The target is the bacterial peptidoglycan-associated protein.

Target sequence: MEPQPTATPEQPAAPAAKVETYQAPQPEAPVQPTVKPVEAPVTMVKKVQLEDVFFAFDVYALTPAARDILSADADVLSQNTGVRILIEGHCDERGTREYNLGLGERRANSTKNYLVSLGVDASRIQTISYGEDRPFALGHNESAWSKNRRAHIIVH

Starting minibinder sequence: STLERRIERLIRKLYKKAKKKLKEAREAAGGNASPSQERQAKWKVLKPAMKELWDFLDENGEFEDYERAWEIYFRIFADL

Modelled complex:
């Protein structure tokens, strides 16, 4: 796969129509957290939790903050060799769905490559892209978009 | 291309330094390191190498061909 640096997107969507300020219908309003989240079902399950890493608009380059997080993650993964992870790549809504599917893939791969470069076995890491299809935050503003530009790391 | 050549030269320098430090760590372990000790020794030499590489990339902030940089890195570090 040839890497392409992403410049500011020039033509992410059909160009002529004014952007509608309509928000997609949100899922049900968040309910109050139940009395407590369901805990992991078994004690002695490894209590490895890894934080999301975030990206600037339209890029898949890791920020210094993301690299700090991933460096700590690599140490944890090296000490817990039975742990596997799935890295989900996510984007904000701007751009075509197809474009964002590819950008999400590159974000997940950047995250994986950094961990592998620190000695984590590539076979322990799977990647998938959801593009813009699984927003974490809803809204048509930078507050929501910044939260959706992420690699979400799931421990198995 | 000129920046790419600078990146490759840096990666080769980092490899030589990491290889030397890993050799020193193995000698300190008496030549009989466990698999866990080997993984930790490797992580300890790779972390500062990656920091130096990314500091260089951040300073040369117009480099956007990150997959090429990764290809070079993994090729050179393949036998660390």
């Amino acid at each position: 796969m040839e890497p392409q640096p992403t410049a500011t997107p020039e033509q992410p969507a059909a160009p002529a129509a004014k952007v509608e300020t309509y928000q997609a219908p949100q899922p049900e309003a968040p309910v109050q957290p139940t009395v407590k989240p369901v805990e992991a079902p078994v004690t002695m399950v490894k209590k490895v939790q890894l934080e999301d890493v975030f990206f600037a608009f339209d890029v898949y380059a890791l920020t210094p903050a993301a690299r700090d997080i991933l460096s700590a993650d690599a140490d944890v993964l090296s000490q817990n060799t039975g742990v596997r992870i799935l890295i989900e790549g996510h984007c904000d809504e701007r751009g075509t769905r197809e474009y964002n599917l590819g950008l999400g893939e590159r974000r997940a791969n950047s995250t994986k490559n950094y961990l592998v470069s620190l000695g984590v076995d590539a076979s322990r890491i799977q990647t998938i892209s959801y593009g813009e299809d699984r927003p974490f935050a809803l809204g048509h503003n930078e507050s929501a978009w910044s939260k959706n530009r992420r690699a979400h790391i799931i421990v198995h | 291309s000129t920046l790419e050549r600078r990146i490759e030269r840096l990666i080769r320098k980092l490899y030589k330094k990491a290889k030397k430090k890993l050799k020193e760590a193995r000698e300190a372990a008496g030549g009989n390191a466990s698999p866990s000790q080997e993984r930790q020794a490797k992580w300890k030499v790779l972390k500062p190498a990656m920091k130096e590489l990314w500091d260089f990339l951040d300073e040369n902030g117009e480099f956007e061909d990150y997959e090429r940089a990764w290809e070079i890195y993994f090729r050179i570090f393949a036998d660390l």

All structures and outcomes described here are predictions from a model, and none has been checked by experiment.

The first step, Y66I, is strongly disfavored by the calculation relative to the parent, meaning the best design so far, which here is the starting sequence. In the parent, Y66 on the binder's helix 3 rests against target A61. With isoleucine there, the model finds no reliable placement for the binder. A short, branched side chain probably cannot cover the small alanine as a broad ring does.

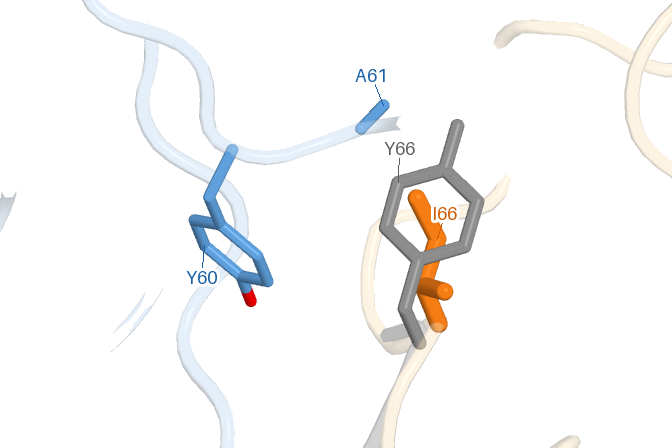
Y66I overlaid on the parent's pose near target Y60 and A61, with the old side chain in gray, the new one in orange and target residues in blue. The close-ups each come from a single predicted structure, whose polar contacts are dashed; a bond that most other predictions lack is treated as absent in the text.

The pair W43G+F74S is disfavored. Binder W43, on helix 2, lies over target A74 and D75, while F74, on helix 3, covers target N113, V116 and S117. Glycine only grazes target L118, and serine has no lasting contact. The binder shifts, and its K47 gains a salt bridge to target D75. That ion pair apparently falls short of replacing two large aromatic surfaces, although the cost cannot be divided between the edits.

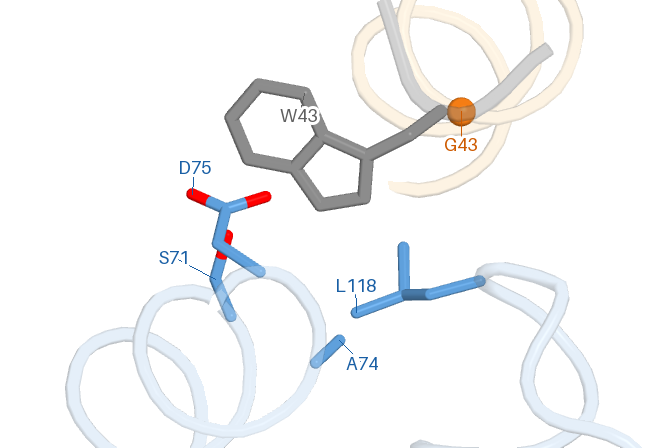
W43G beside target S71, A74, D75 and L118.

With Y66G, the calculation strongly disfavors the variant. Glycine removes the side chain that meets target A61, and no dependable complex emerges. It also tends to loosen helices, but since isoleucine fares badly here too, loss of the tyrosine's packing is the simpler explanation for both results.

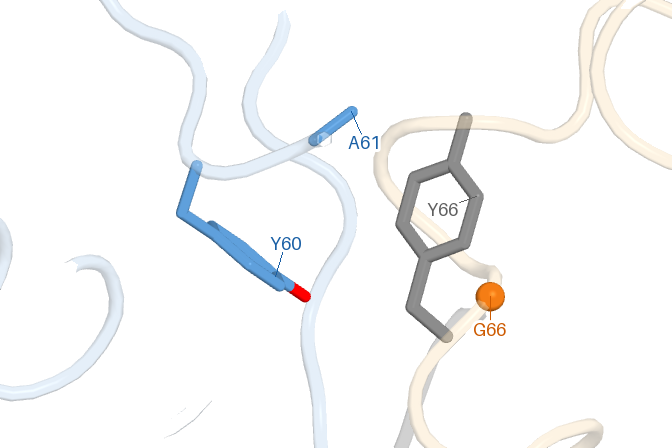
Y66G superimposed on the parent's pose, with target Y60 and A61.

M50E+E71D is strongly disfavored. Binder M50 reaches from helix 2 into a largely nonpolar patch formed by target Y114, S117 and L118, whereas binder E71 has no regular partner on the target. The variant cannot be placed with confidence. Suspicion falls on M50E, because burying a carboxylate means stripping away its water, but this step does not separate it from the conservative change at 71.

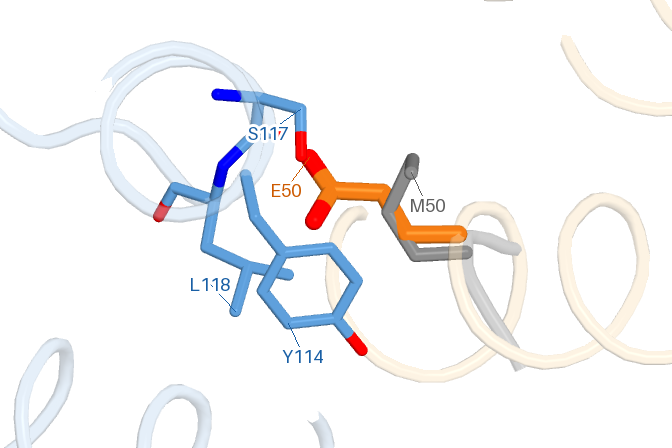
M50E laid over the parent's pose at target Y114, S117 and L118.

The calculation strongly disfavors L46F+F74V. In the parent, L46 on helix 2 leans on target L118, and F74 spans target N113, V116 and S117. One edit adds bulk and the other takes it away, leaving the binder's position uncertain. Crowding at 46 and a gap at 74 are both conceivable from this pair alone.

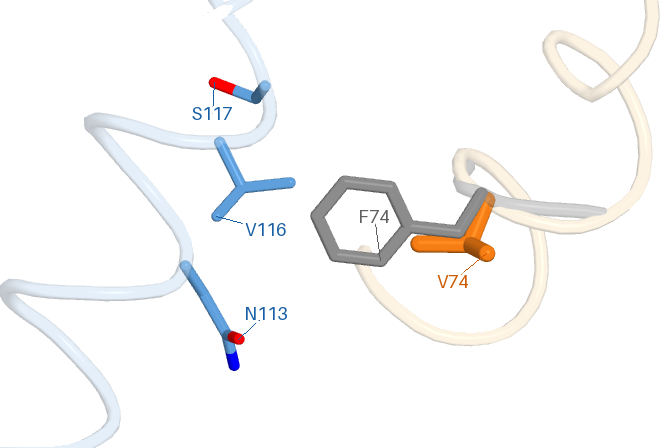
F74V overlaid on the parent's pose, facing target N113, V116 and S117.

K47E, a charge reversal on helix 2, is strongly disfavored. The parent's lysine only brushes target S71 and L118, so its direct contacts hardly explain why the variant lacks a well-defined complex. Electrostatics may be the reason. The lysine reaches target D75 in the W43G+F74S variant, and a glutamate within range of that aspartate would be repelled.

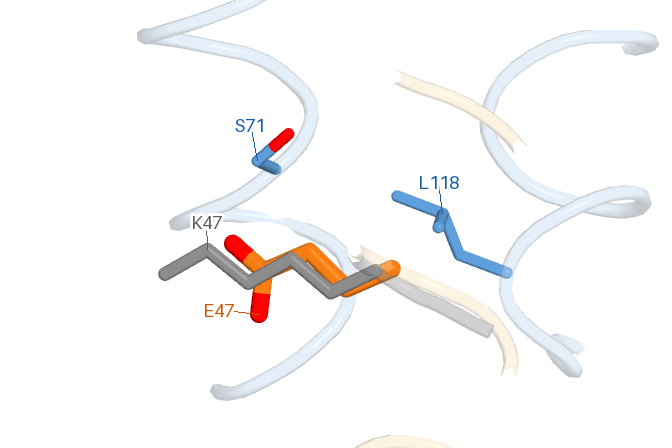
K47E superimposed on the parent's pose near target S71 and L118.

The single edit F74I is strongly disfavored by the calculation. Isoleucine keeps none of the ring's steady contacts with target N113, V116 and S117. The binder moves, and its Y66 comes away from target A61 as well. Hydrophobic character alone seems insufficient at 74: the reach and flat face of phenylalanine probably help to seat the whole of helix 3.

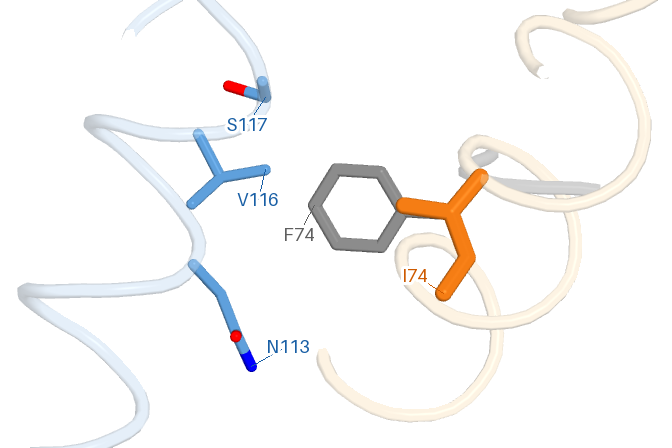
F74I with target N113, V116 and S117.

W43D is strongly disfavored. It trades the indole lying across target A74 and D75 for a small acid, and the model no longer settles on a binding arrangement. The edit both removes nonpolar surface and puts a negative charge near target D75. Repulsion could explain why it fares worse than the pair containing W43G, though that comparison is indirect.

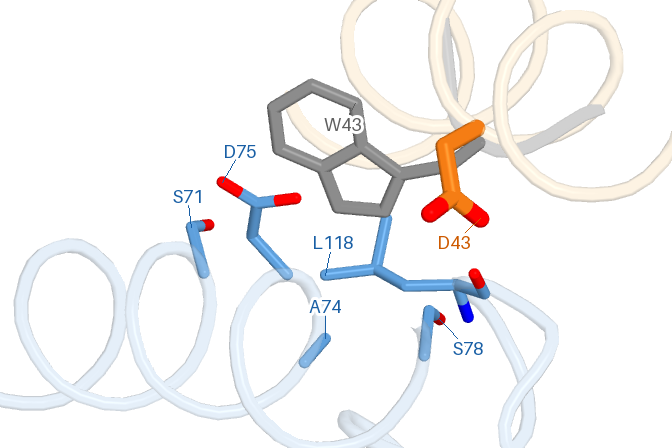
W43D laid over the parent's pose among target S71, A74, D75, S78 and L118.

For D65K, on helix 3, the result is strongly unfavorable. The parent's aspartate has no persistent contact with the target, yet the lysine variant yields no trustworthy complex. The contacts do not explain this. One possibility lies within the binder, since an acidic residue near the start of a helix suits the helix dipole and a basic one opposes it.

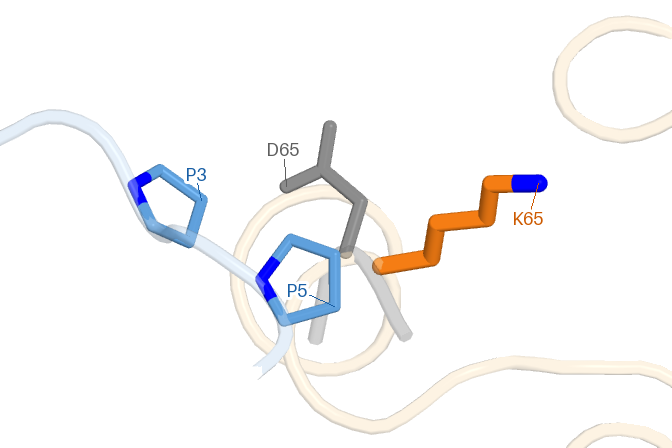
D65K overlaid on the parent's pose, with target P3 and P5.

R68L is essentially neutral in the calculation and is not carried forward. Neither arginine nor leucine at this helix 3 position engages the target consistently. Set beside D65K, it shows that positions outside the contact surface can differ greatly in how they respond to an edit.

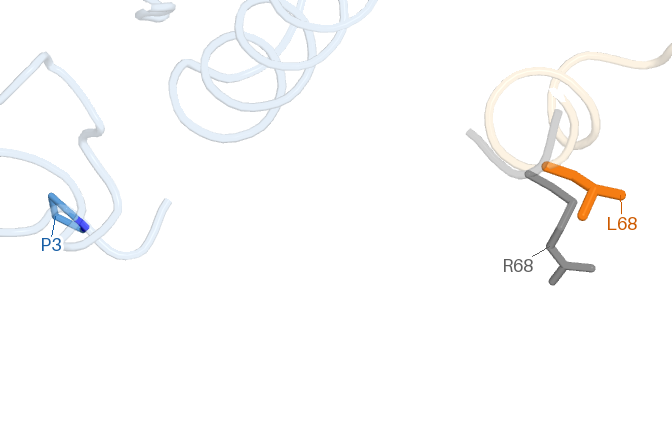
R68L and target P3.

W70M is neither favored nor disfavored, so the parent stays. The tryptophan on helix 3 sits against target N113 and Y114, while methionine only skims N113 and S117. Elsewhere, binder F63 comes to rest on target V59. Either the new contact offsets the loss, or the indole contributes less than its size suggests.

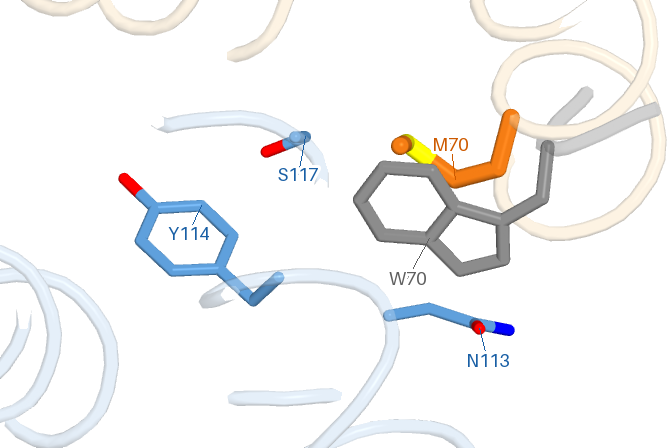
W70M beside target N113, Y114 and S117.

On its own, F74V is strongly disfavored. Without the ring over target N113, V116 and S117, the model cannot position the binder reliably. Valine, like isoleucine, branches close to the backbone and presumably falls short of this surface. The edit is enough to account for the outcome of L46F+F74V, which therefore says little about L46F.

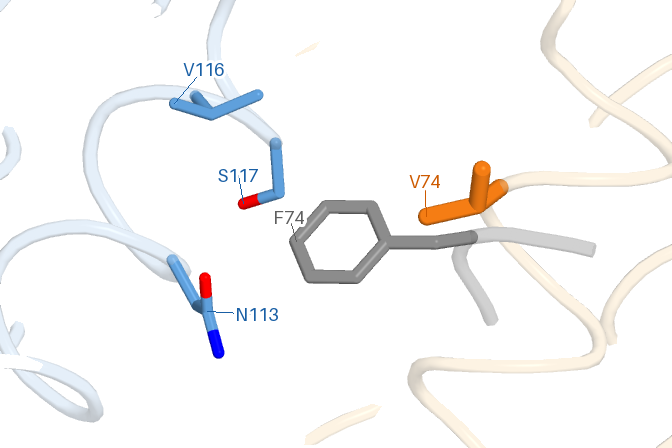
F74V near target N113, V116 and S117.

The combination W54E+Y66F is strongly disfavored by the calculation. Binder W54, on helix 2, lies against target R67 and Y114, and binder Y66 meets target A61; the variant has no convincing docked arrangement. Glutamate could in principle pair with the arginine, but it lacks the indole's broad face. Y66F removes only a hydroxyl, making W54E the likelier cause, although neither edit is examined alone.

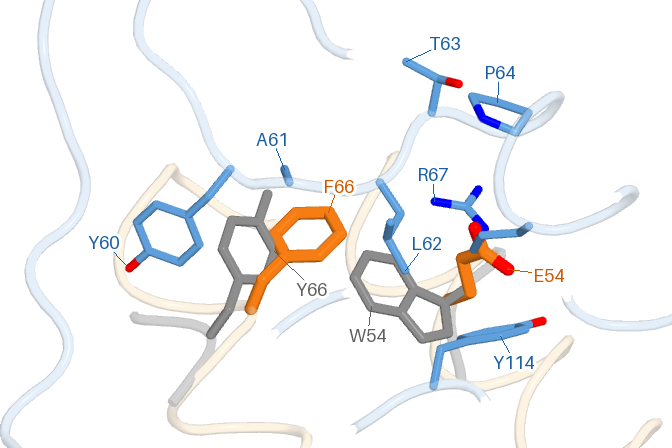
W54E+Y66F superimposed on the parent's pose, with target residues including Y60, A61, R67 and Y114.

F63Q is favored by the calculation, and the variant becomes the parent. Phenylalanine at the start of helix 3 has no stable hold on the target. Glutamine hydrogen-bonds to the backbone of target D58 and Y60 and lies against Y60, with an accompanying shift of the binder. Loops often leave backbone groups free for pairing, and an amide can both donate and accept hydrogen bonds. The gain plausibly comes from tying this end of the helix to the target loop.

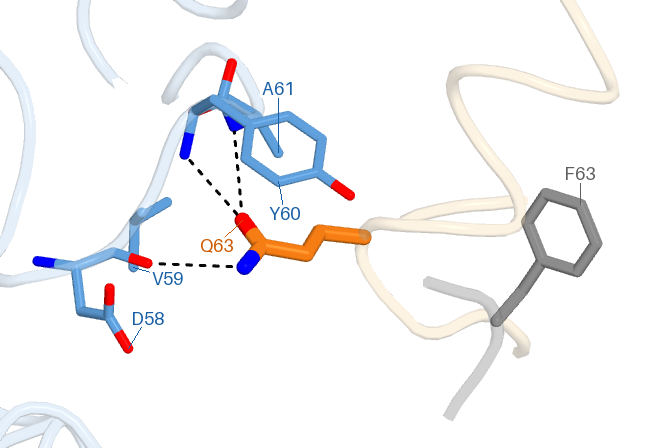
F63Q at target D58, V59, Y60 and A61, with the previous binder overlaid on the new pose.

Made on that parent, W43M is favored and is carried forward. The tryptophan, which in this background also hydrogen-bonds to the backbone of target S71, covers A74 and D75. Methionine gives up the bond but extends the packing to target S78. One helical turn away, binder K47 now bonds to the S71 backbone, forms a salt bridge with D75 and rests on L118 of the target. A slimmer, flexible side chain at 43 seems to make room for the lysine while preserving coverage that glycine or aspartate could not supply.

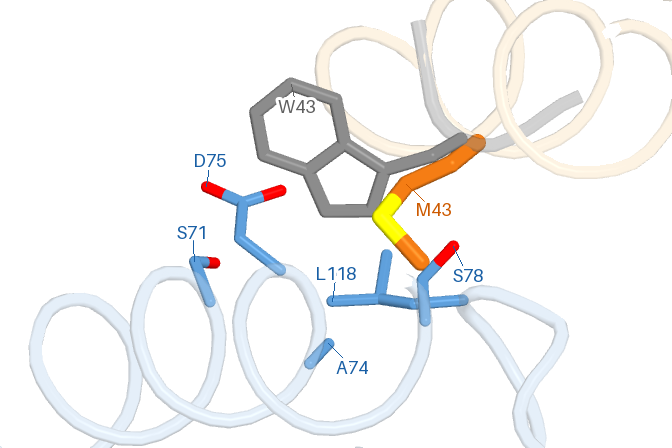
W43M among target S71, A74, D75, S78 and L118.

The calculation favors M50V+W70M, and both edits pass into the parent. Valine touches the same target residues as methionine did at 50: Y114, S117 and L118. At 70, packing against target N113, Y114 and S117 dwindles to a light touch on S117. Meanwhile binder K47 adds a hydrogen bond to target S71, and binder W54 reaches target L62. Smaller side chains may let their neighbors settle closer. W70M alone is neutral in the starting background, but the parent has since changed, so the gain cannot be assigned to M50V.

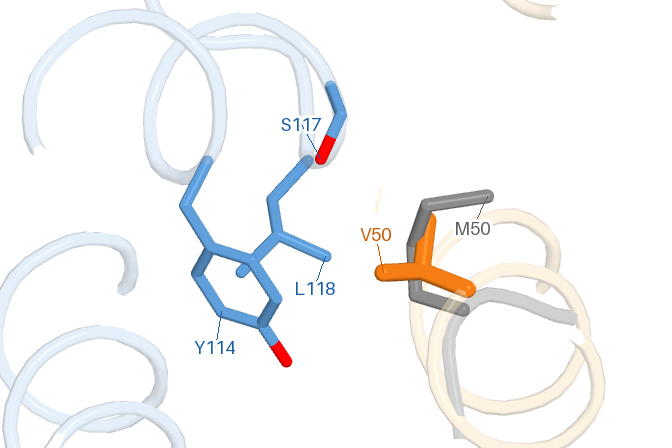
M50V against target Y114, S117 and L118, with the previous binder overlaid on the new pose.

L46F+Q63L comes out about level with the parent and is not retained. Phenylalanine at 46 keeps the contact with target L118 and extends to G119. Leucine at 63 loses the hydrogen bonds to the backbone of target D58 and Y60, lying instead along V59, Y60 and A61. Nonpolar contact may substitute for polar recognition at this loop, or a gain from one edit may hide a loss from the other.

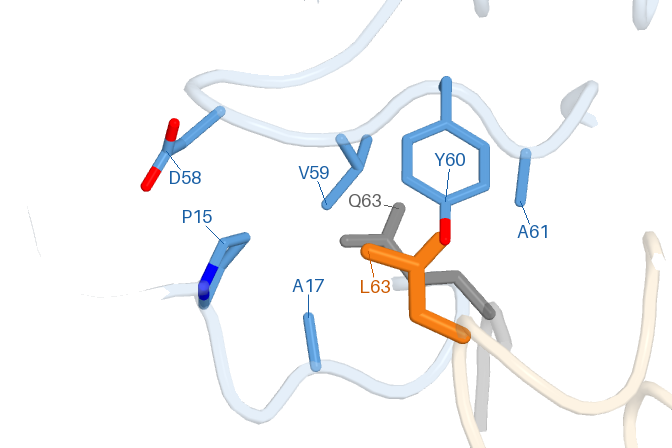
Q63L with target residues including D58, V59, Y60 and A61.

E64Y makes no appreciable difference to the calculation, and the parent is kept. Glutamate and tyrosine alike make only glancing contact with target Y60 from this position on helix 3. An aromatic ring probably offers little unless the backbone directs it firmly onto a partner.

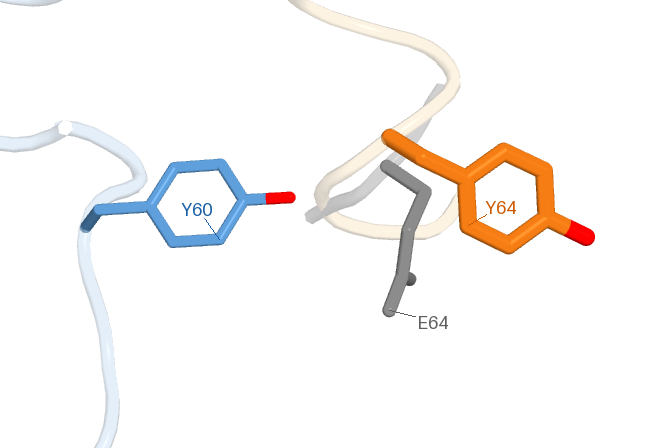
E64Y next to target Y60.

The calculation is indifferent to E62S, leaving the parent unchanged. This residue lies in the binder loop before helix 3, and either side chain just grazes target K18. Binder K47 loses its packing against target S71 without evident cost. Despite their opposite charges, binder E62 and target K18 form no steady salt bridge, which may be why the acid is dispensable.

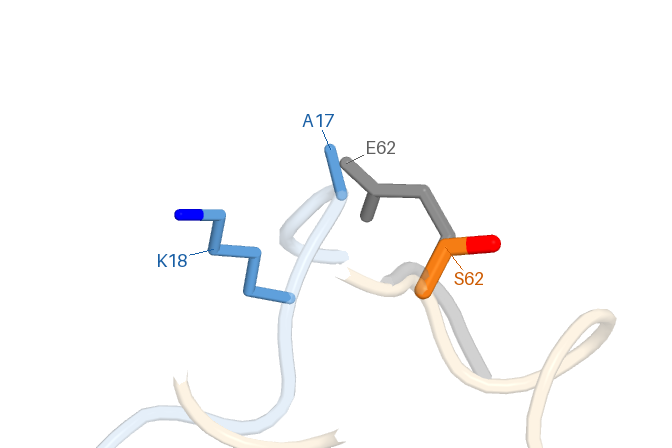
E62S near target A17 and K18.

The best design overall carries W43M+M50V+F63Q+W70M, and the calculation strongly favors it over the start, with a confidently predicted interface.

Its sequence: STLERRIERLIRKLYKKAKKKLKEAREAAGGNASPSQERQAKMKVLKPAVKELWDFLDENGEQEDYERAMEIYFRIFADL

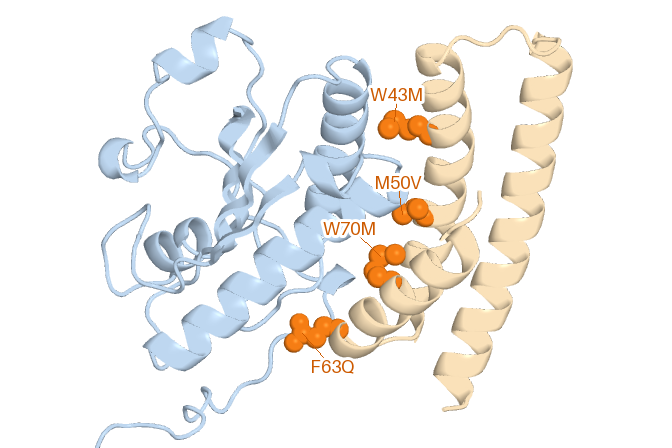
The whole final complex, with the target in pale blue, the binder in pale orange and the side chains that differ from the start as orange spheres.

Against this target, the predictions favor a binder whose helix 2 presents a nonpolar ridge with complementary charges beside it. Methionine is preferred to tryptophan at 43, over target A74, D75 and S78. Leucine at 46 and valine at 50 cover the patch around target L118, and tryptophan at 54 lies against target L62, R67 and Y114. Lysine at 47 pairs with target D75 and hydrogen-bonds to S71. At the two ends, binder R39 rests on target T81 and binder D58 forms a salt bridge with target R67, though neither is probed by an edit.

On helix 3, the predictions favor phenylalanine at 74 over target N113, V116 and S117, tyrosine at 66 over target A61, and glutamine at 63 to meet the target's loop backbone, with leucine a possible alternative in the company of L46F. Binder Y73 bonds to the backbone of target S117, and binder E67 pairs with target R106. Positions 62, 64, 68 and 70 tolerate the replacements tried. The changes to avoid, by these predictions, are smaller nonaromatic residues at 66 or 74, lysine at 65, and acids at 43 or 47, and probably also at 50 or 54, where the evidence comes only from paired edits.